The binder covers a largely helical surface of UDP-N-acetylenolpyruvoylglucosamine reductase from Comamonadaceae, where aliphatic and aromatic side chains lie among charged ones, bordered by polar loops.

Target sequence: MKLEMEFRQFDEASYQATLKKWREEAETHDCFPEEVERKLNWIHCSLTSNKQEQHEVIPYGVFVGDSNIAAATCELVLSHRGQMNGKWLKLLKVTLSPEIESLIQEDNYEAIATAVSAYKAATVGAYNARLSHAADTLKLFGRDNDQLKFLMTLMSFIKEDPDNSSLVASKEGRWLVLRSAT

Starting minibinder sequence: MEDKESEREALIAAYAIAFYHFKGKLNNLKILEVLKEIIEEDMEEYKDSEDKVLKRHIKKFYDYVEKQIEKVKQ

Predicted structure:
Amino acid sequence: MKLEMEFRQFDEASYQATLKKWREEAETHDCFPEEVERKLNWIHCSLTSNKQEQHEVIPYGVFVGDSNIAAATCELVLSHRGQMNGKWLKLLKVTLSPEIESLIQEDNYEAIATAVSAYKAATVGAYNARLSHAADTLKLFGRDNDQLKFLMTLMSFIKEDPDNSSLVASKEGRWLVLRSAT
Amino acid sequence: MEDKESEREALIAAYAIAFYHFKGKLNNLKILEVLKEIIEEDMEEYKDSEDKVLKRHIKKFYDYVEKQIEKVKQ
């Protein structure tokens, strides 16, 4: 079953709806509902804070169908590299809703399919969002050695494709760096 | 136009990165079977596409998931 997913920025309404629903999910699944507001506070701060000059946290979510409730939250950071180097967009974290996480632990087929679709939508959305924020580069962080090795495998897939002339992949420390060749 | 190339690049990156988010769970047979089904749906959707790069990357990820399934079953 193919789910319709929309990657878009939070606003106050979608933040409040998501916060309310995620608290209810955490209560239902006994997953520390009192922690949900603290875990999502960065979204509220991003919506109400003045813009920072060097780093801007941009709260995105993955929304299913016409829902104003996110299935996943996506932390993006727009960084400036200086006058001549332009901007970088970083995808730091994708967090699934408490219900999806709980059902995945039970090997629930629909929850797993939703999670895969949400991660796919977040990644496609983040790469395309670099254009919306006038950045030429998307960066993905390898938090541990297994993640970094996987990112390097993905880099080699991209670099070894003989017909690829439009997607450039490189390594900078623990980051996989993706940009358009043009 | 850059919209079509940007969408193709994002789809290729999405397949590559989807496994990043499930890396710690790629030894779970149920998750791998769901990933395989999703990739099969995309392979069918794009089977007549003229975008050879897209089709090749979808196939690479399909083969990767099949190899992981074989490893888990051993």
């Amino acid at each position: 079953m193919k789910l319709e997913m929309e990657f878009r920025q939070f606003d106050e309404a979608s933040y409040q709806a998501t916060l309310k629903k995620w608290r209810e999910e955490a209560e239902t699944h006994d997953c520390f509902p009192e922690e949900v507001e603290r875990k999502l506070n960065w979204i509220h701060c991003s919506l109400t804070s003045n813009k920072q000059e060097q780093h801007e946290v941009i709260p995105y979510g993955v929304f299913v169908g016409d829902s104003n409730i996110a299935a996943a939250t996506c932390e993006l950071v727009l960084s400036h590299r200086g006058q001549m180097n332009g901007k970088w967009l970083k995808l730091l974290k994708v967090t699934l809703s408490p219900e999806i996480e709980s059902l995945i632990q039970e090997d629930n087929y629909e929850a797993i399919a939703t999670a895969v679709s949400a991660y796919k939508a977040a990644t496609v959305g983040a790469y395309n969002a670099r254009l919306s924020h006038a950045a030429d580069t998307l960066k993905l962080f390898g938090r541990d050695n297994d993640q970094l090795k996987f990112l390097m495998t993905l880099m080699s897939f991209i670099k070894e494709d003989p017909d690829n002339s439009s997607l450039v992949a490189s390594k900078e420390g623990r980051w996989l760096v993706l940009r358009s060749a043009t | 136009m850059e919209d079509k190339e940007s969408e193709r690049e994002a789809l290729i990156a999405a397949y590559a990165i989807a496994f990043y988010h499930f890396k710690g769970k790629l030894n779970n047979l149920k998750i791998l079977e769901v990933l395989k089904e999703i990739i099969e749906e995309d392979m069918e959707e794009y089977k007549d596409s003229e975008d050879k790069v897209l089709k090749r990357h979808i196939k690479k990820f399909y083969d990767y998931v099949e190899k992981q399934i074989e490893k888990v079953k051993q």

The 74-residue binder has three helices. The first lies along target residues including Tyr119, Tyr127 and Phe150, the second meets Tyr109, Val116 and Lys120, and the third reaches Phe157 and an acidic loop carrying Asp161 and Asp163. Throughout, residues numbered above 74 belong to the target, and lower numbers belong to the binder unless stated otherwise.

Every structure and effect on binding here is computed, not measured. Each variant is made from and compared with the current lead, initially the starting design.

## Variant 1

Glu5 grazes Ser166, Glu7 has no steady partner, Glu37 hydrogen-bonds to Tyr109, and Asp42 forms a salt bridge with Lys120. What does E5A+E7R+E37P+D42P do?

Result: The variant is far less likely to bind, by the model, and has no reliable pose. Proline lacks a backbone amide hydrogen, so two prolines probably disrupt helix 2 while also removing its polar links to Tyr109 and Lys120.

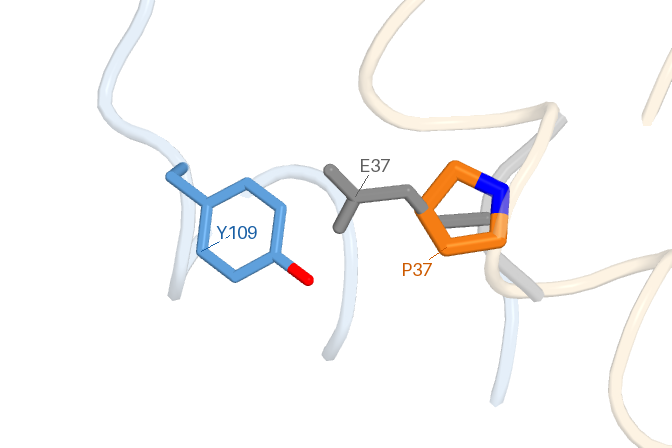
E37P beside target Tyr109, with the old side chain gray, the new one orange and target residues blue. Throughout, dashed lines are the polar contacts of just the one model drawn; the text follows the consensus of the predictions, so the two can differ.

## Variant 2

How does I12M+Y15N+R56E fare, given that Ile12 rests on Leu167, Tyr15 brushes Lys120, and Arg56 pairs with Asp161 and Asp163?

Result: It underperforms in silico, and its placement is uncertain. Glutamate facing two aspartates suggests charge repulsion, although the other mutations may contribute.

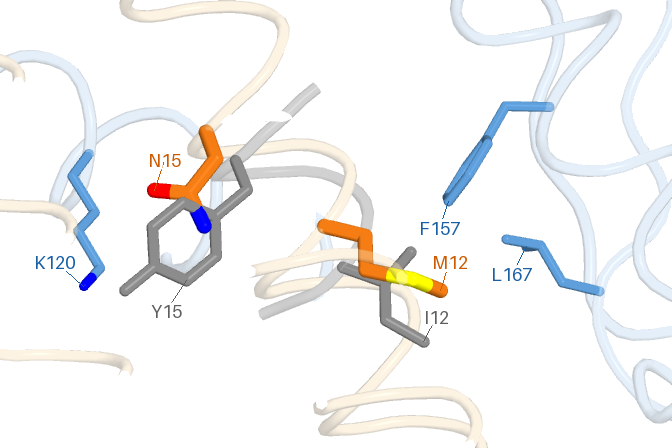
I12M and Y15N with target Lys120, Phe157 and Leu167.

## Variant 3

Tyr15 skims Lys120, Glu37 bonds to Tyr109, Val53 touches Asp163, and Phe61 lies against Phe157. What follows from Y15R+E37L+V53L+F61M?

Result: By the model, binding is less likely, and no dependable pose emerges. Losing a hydrogen-bonding group and an aromatic pairing could both matter.

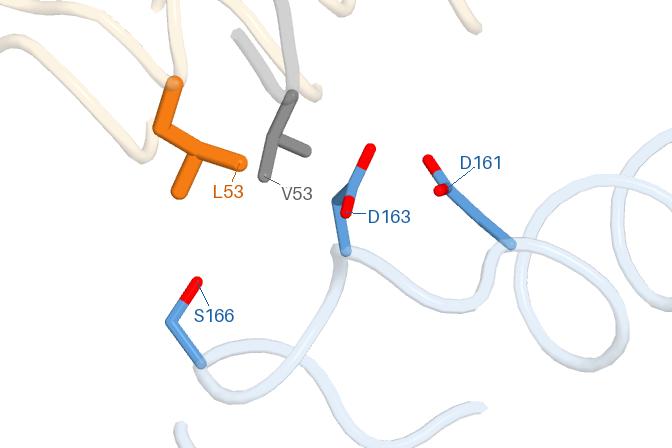
V53L near target Asp161, Asp163 and Ser166.

## Variant 4

Glu9 hydrogen-bonds to Tyr127 and Ser166, Ile17 contacts Thr123 and Leu140, and His21 meets Val94 and Tyr119. How does E9H+I17F+H21V compare?

Result: It outperforms the start in silico and becomes the current lead. His9 sits among Tyr127, Leu167 and Ser180, bonding to the side chain and backbone of Ser166. Phe17 additionally reaches Leu91, while Val21 keeps Tyr119. The two new rings may fill their sites better, offsetting hydrogen bonds lost from Tyr20 to Gln147 and from His57 to Asp161.

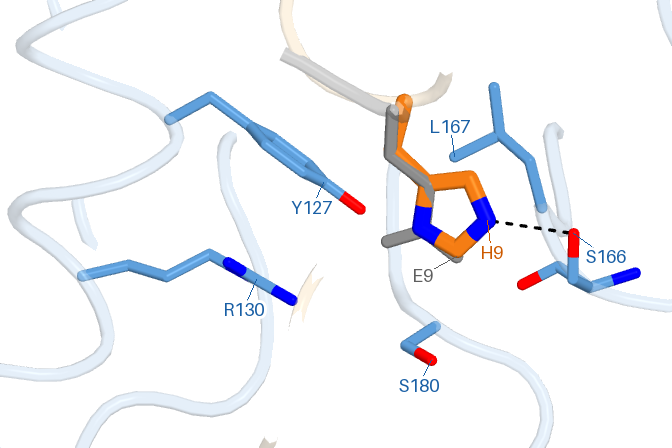
E9H among target Tyr127, Arg130, Ser166, Leu167 and Ser180.

## Variant 5

Leu11 lies at the edge of Lys120, Asp42 pairs with that lysine, and Arg56 bridges to Asp161 and Asp163. What is the effect of L11R+D42M+R56F?

Result: This variant underperforms badly in silico and cannot be placed confidently. A likely cost is the removal of salt bridges on two helices, perhaps compounded by a new positive charge near Lys120.

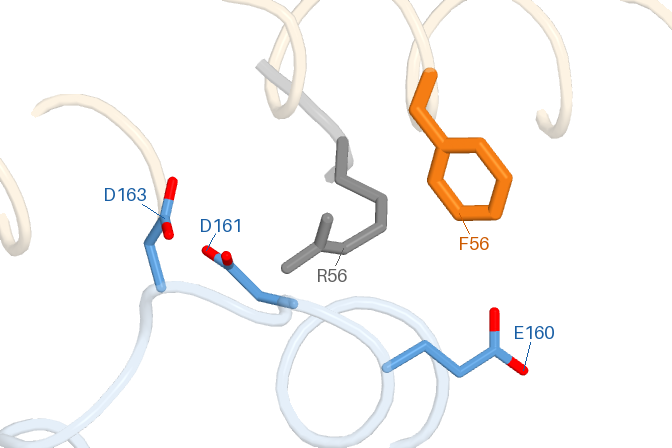
R56F with target Glu160, Asp161 and Asp163.

## Variant 6

What happens with E5P+I38F+V53L, where Glu5 just reaches Ser180, Ile38 rests on Val116, and Val53 contacts Asp161, Asp163 and Asn164?

Result: The model finds binding much less likely and offers no trustworthy pose. Proline may disturb helix 1, or leucine may fit the acidic loop poorly, but the three effects cannot be separated.

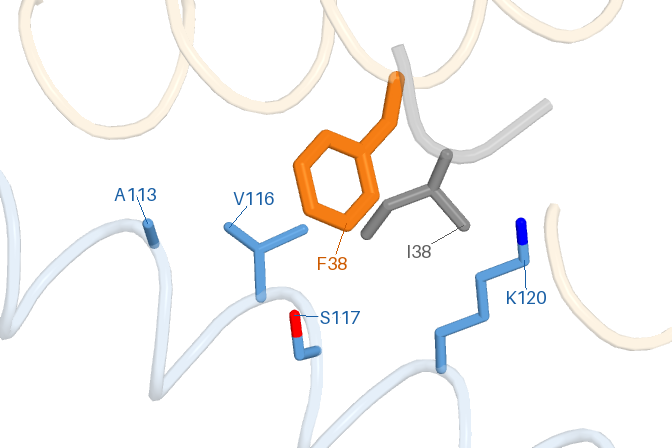
I38F beside target Ala113, Val116, Ser117 and Lys120.

## Variant 7

Ala16 touches Leu154, Phe22 covers Ala115, Val116 and Tyr119, and Glu37 bonds to Tyr109. How does A16E+F22Y+E37M perform?

Result: It underperforms by a wide margin in silico. The binder shifts: Glu16 pairs with Lys120, Tyr22 moves to Asp146 and Phe150, and Met37 touches Tyr109 without a hydrogen bond. His9 also loses Tyr127. Adding polar groups to a hydrophobic face plausibly drives the rearrangement, which the new salt bridge does not repay.

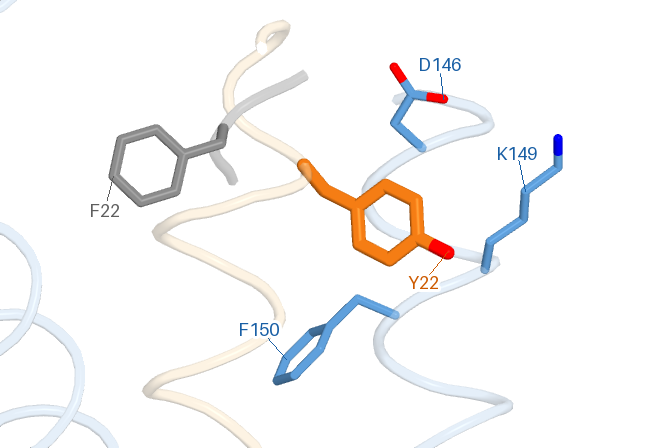
F22Y with target Asp146, Lys149 and Phe150, the old binder overlaid on the new pose.

## Variant 8

Ile12 contacts Ile158 and Leu167, Phe17 meets Leu91, Thr123 and Leu140, Ile38 touches Val116, and Glu45 pairs with the target's Lys2. What comes of I12F+F17D+I38H+E45K?

Result: Binding becomes far less likely, by the model, with no settled pose. Aspartate in a hydrophobic site is probably costly to strip of water, and Lys45 may repel the target's Lys2.

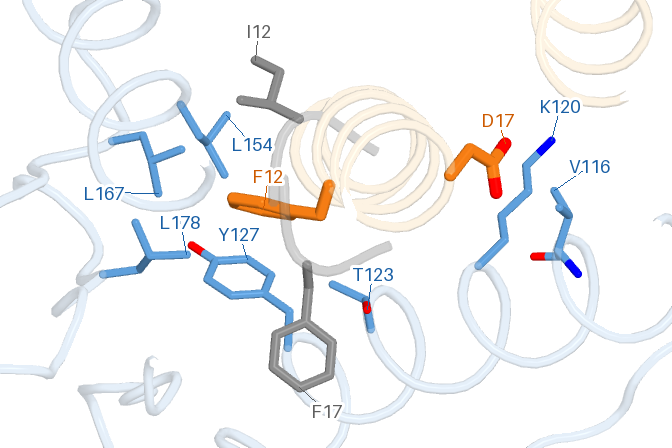
I12F and F17D with target residues including Thr123, Tyr127, Leu154 and Leu167.

## Variant 9

Ala14 sits against Lys120 and Thr123, Ala18 grazes Tyr119, and Val34 nestles among Tyr109, Ile112 and Ala113. Where does A14L+A18W+V34R land?

Result: It strongly underperforms in silico, leaving the pose unresolved. All three side chains grow, so crowding is a reasonable explanation, and arginine also brings charge to a nonpolar patch.

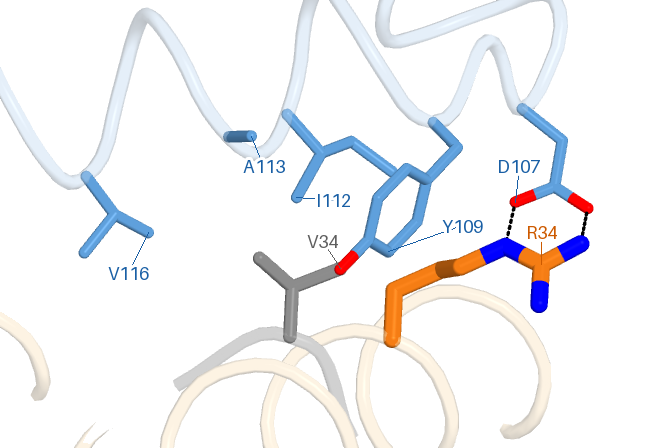
V34R among target Asp107, Tyr109, Ile112, Ala113 and Val116.

## Variant 10

Leu35 makes only glancing contact with Val116. What does L35A alone do?

Result: The variant is less likely to bind, by the model. Ala35 has no steady target contact, His9 loses its bond to the Ser166 backbone, and Tyr64 leaves Thr153, although Leu11 gains Lys120. Leucine may help by supporting the binder's own helical bundle.

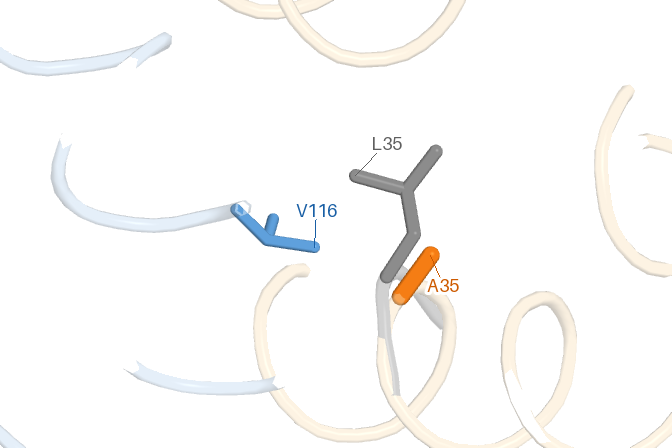
L35A near target Val116.

## Variant 11

Phe19 lies against Phe150. How does the single mutation F19I fare?

Result: It outperforms the current lead in silico and replaces it. Ile19 touches both Phe150 and Leu151, suggesting that a branched aliphatic side chain suits this spot. Contacts explain the gain only partly, since Ala16 loses Leu154, and His9 and His57 lose bonds to the target backbone.

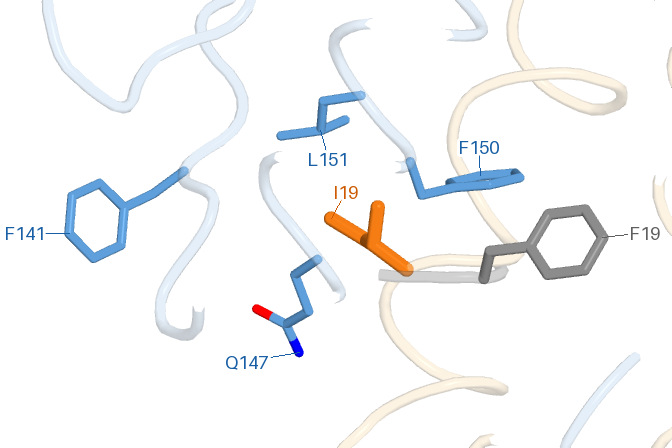
F19I with target Phe141, Gln147, Phe150 and Leu151.

## Variant 12

Ala14 now has no steady partner, Tyr20 contacts Leu91, Val94 and Tyr119, and Val53 lies along the acidic loop. What does A14L+Y20N+V53I bring?

Result: By the model, this design is much less likely to bind. The pose shifts, with Leu14 on Thr123, Asn20 scarcely reaching Gln147, and Ile53 on Asp163. A14L features in a second large loss, hinting at limited room there, though polar asparagine may also suit its surroundings poorly.

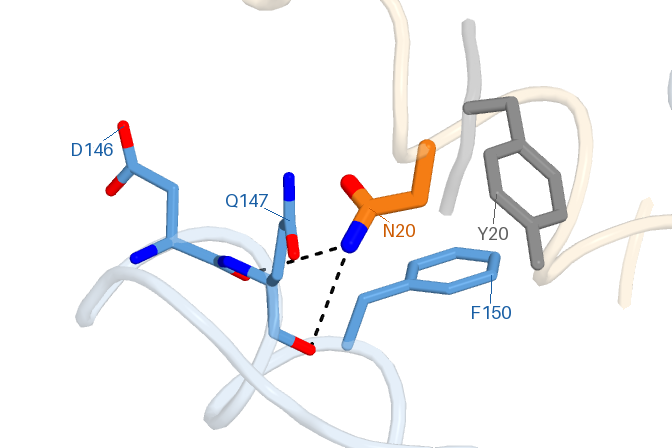
Y20N with target Asp146, Gln147 and Phe150, the old binder overlaid on the new pose.

## Variant 13

Ser6 and Gly24 make no lasting target contact, while His57 rests on Phe157. How does S6Q+G24A+H57Q compare?

Result: It is more likely to bind, by the model, and all three mutations carry forward. Gln6 reaches Tyr127 and Leu131 and hydrogen-bonds to Asn128. Gln57 keeps Phe157 and bonds to its backbone, although Ile19 loses Phe150. The new polar contacts may help, and Ala24, still off the interface, may steady its helix.

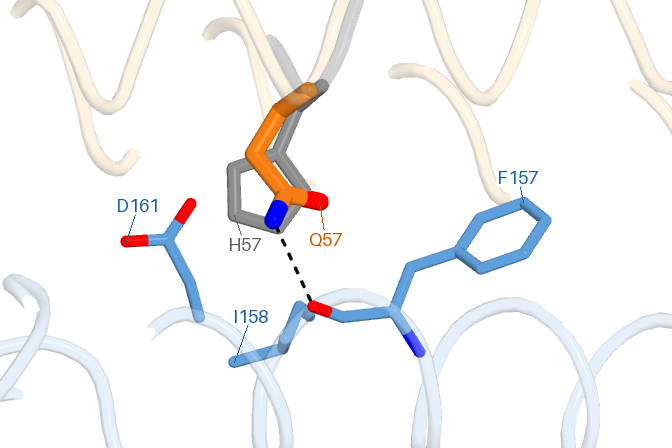
H57Q beside target Phe157, Ile158 and Asp161.

## Variant 14

Ala18 touches Phe150; Tyr20 meets Leu91, Val94 and Tyr119; Lys25 has no regular partner; and Tyr64 contacts Phe150, Thr153 and Phe157. What follows from A18V+Y20A+K25G+Y64F?

Result: The variant outperforms in silico and becomes the current lead. Val18 lies on Tyr119 and Lys120, Ala20 faces Phe150 and Leu151, and neither Gly25 nor Phe64 holds a target contact. Gln6 gains a bond to Arg130, and Ala10 gains Val124 and Tyr127, while some other alanine contacts disappear. Redistributing bulk seems to let helix 1 settle differently, but no single mutation can take the credit.

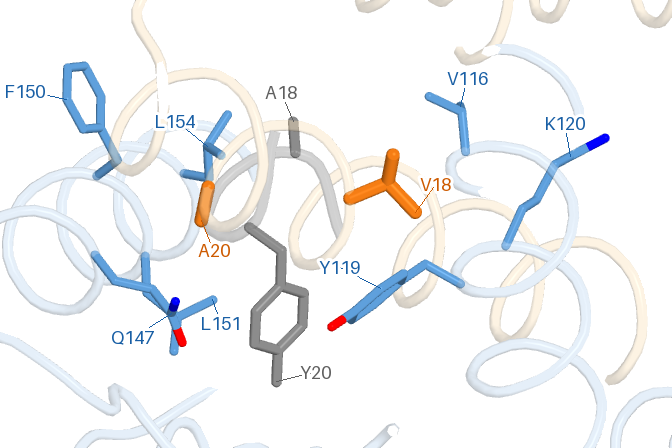
Y20A and A18V with target residues including Tyr119, Lys120, Phe150 and Leu151, the old binder overlaid on the new pose.

## Variant 15

What is the effect of E2T+A16T+I38F, when the binder's Glu2 has no steady contact, Ala16 touches Leu154, and Ile38 meets Val116 and Lys120?

Result: It performs about equally in silico, so the current lead stays. Thr2 remains unengaged, Thr16 keeps Leu154, and Phe38 spreads over Ala113, Val116 and Ser117. Position 38 apparently accepts a ring here, which points toward the other mutations in variant 6.

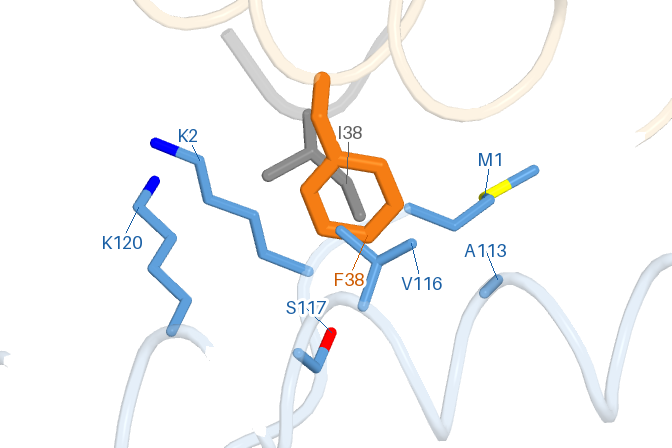
I38F with target Met1, Lys2, Ala113, Val116, Ser117 and Lys120.

## Variant 16

Lys4 lacks a stable partner, the loop residue Asn28 hydrogen-bonds to Asp107, and Val53 touches Asp163. How does K4Q+N28S+V53I do?

Result: Binding is about as likely as before, by the model, and the mutations are not kept. Gln4 stays free, Ser28 only brushes Asp107, and Ile53 retains Asp163. The loop's hydrogen bond appears dispensable, and isoleucine seems an adequate substitute for valine.

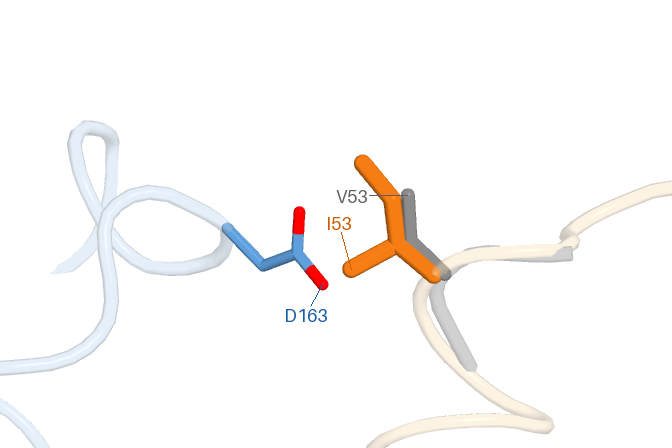
V53I beside target Asp163.

## Variant 17

Glu5 skims Ser166, Lys30 bonds to the Asp107 backbone, Ile38 contacts Val116 and Lys120, and Lys60 lies on Phe157 while pairing with Asp161. What does E5Q+K30G+I38R+K60E do?

Result: In silico, it underperforms heavily. Gln5 has no steady contact, Gly30 just reaches Ile112, Arg38 trades packing for a bond to Ser117, and Glu60 keeps Phe157 without the salt bridge. Glu41 and Glu45 also lose interactions with the target's Lys2. Poorer charge matching and lost packing probably both contribute.

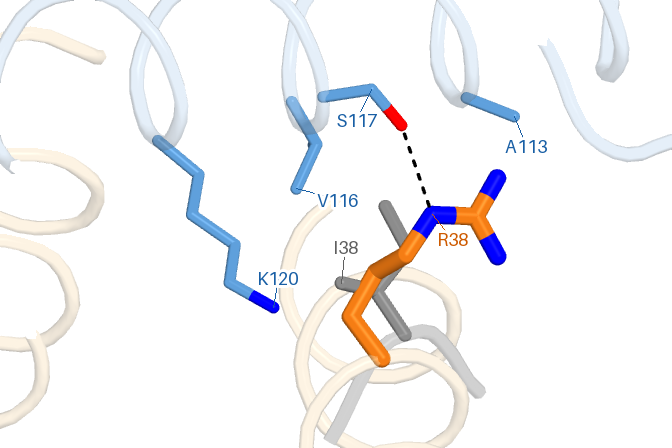
I38R near target Ala113, Val116, Ser117 and Lys120.

## Variant 18

Ala14 contacts Lys120 and Thr123, Glu37 bonds to Tyr109, and Phe61 rests on Phe157. How does A14Y+E37Q+F61M fare?

Result: The model makes it far less likely to bind. Each new side chain keeps its predecessor's partners, so those contacts do not explain the drop. Elsewhere, Val18 loses Lys120, Ile19 loses Leu154, and Ala20 trades Phe150 for Gln147, suggesting that bulky Tyr14 nudges helix 1 out of place.

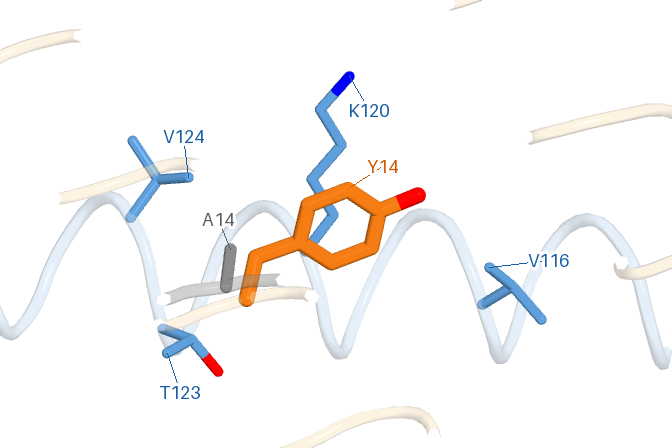
A14Y among target Val116, Lys120, Thr123 and Val124.

## The final design

Variant 14 is the best overall and far outperforms the start in silico. It combines E9H+I17F+H21V, F19I, S6Q+G24A+H57Q and A18V+Y20A+K25G+Y64F.

Final sequence: MEDKEQERHALIAAYAFVIAVFKAGLNNLKILEVLKEIIEEDMEEYKDSEDKVLKRQIKKFYDFVEKQIEKVKQ

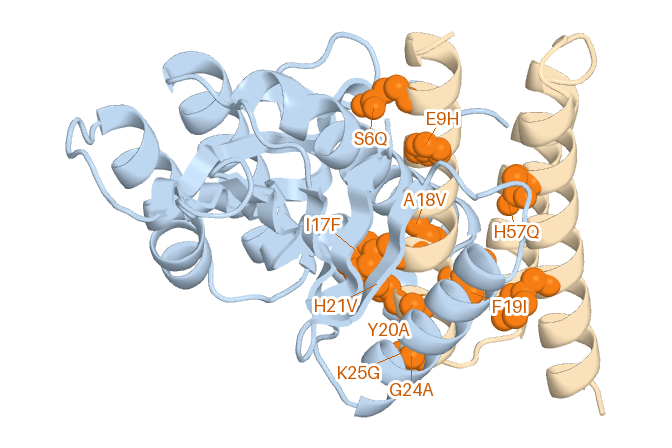
The final complex, with the target pale blue, the binder pale orange and side chains that differ from the start as orange spheres.

## What this target wants

The predictions favor a closely fitted, mostly hydrophobic helix 1: aromatic Phe17 against Leu91 and Leu140, Phe22 against Val116 and Tyr119, branched aliphatic residues at 18, 19 and 21, and small ones at 14, 16 and 20. Near its start, Gln6 and His9 supply hydrogen bonds.

On helix 2, they favor nonpolar residues at 34 and 38, a supporting leucine at 35, and acids at 37, 42 and 45 for the target's Tyr109, Lys120 and Lys2. On helix 3, Arg56 and Lys60 complement the acidic loop, Gln57 bonds to it, and Phe61 meets Phe157.

Only F19I and L35A are tested alone, so the other preferences are inferred from combinations. With that caution, the predictions argue against prolines within helices, bulk at position 14, new charges in hydrophobic patches, and removing or reversing the charges that form salt bridges.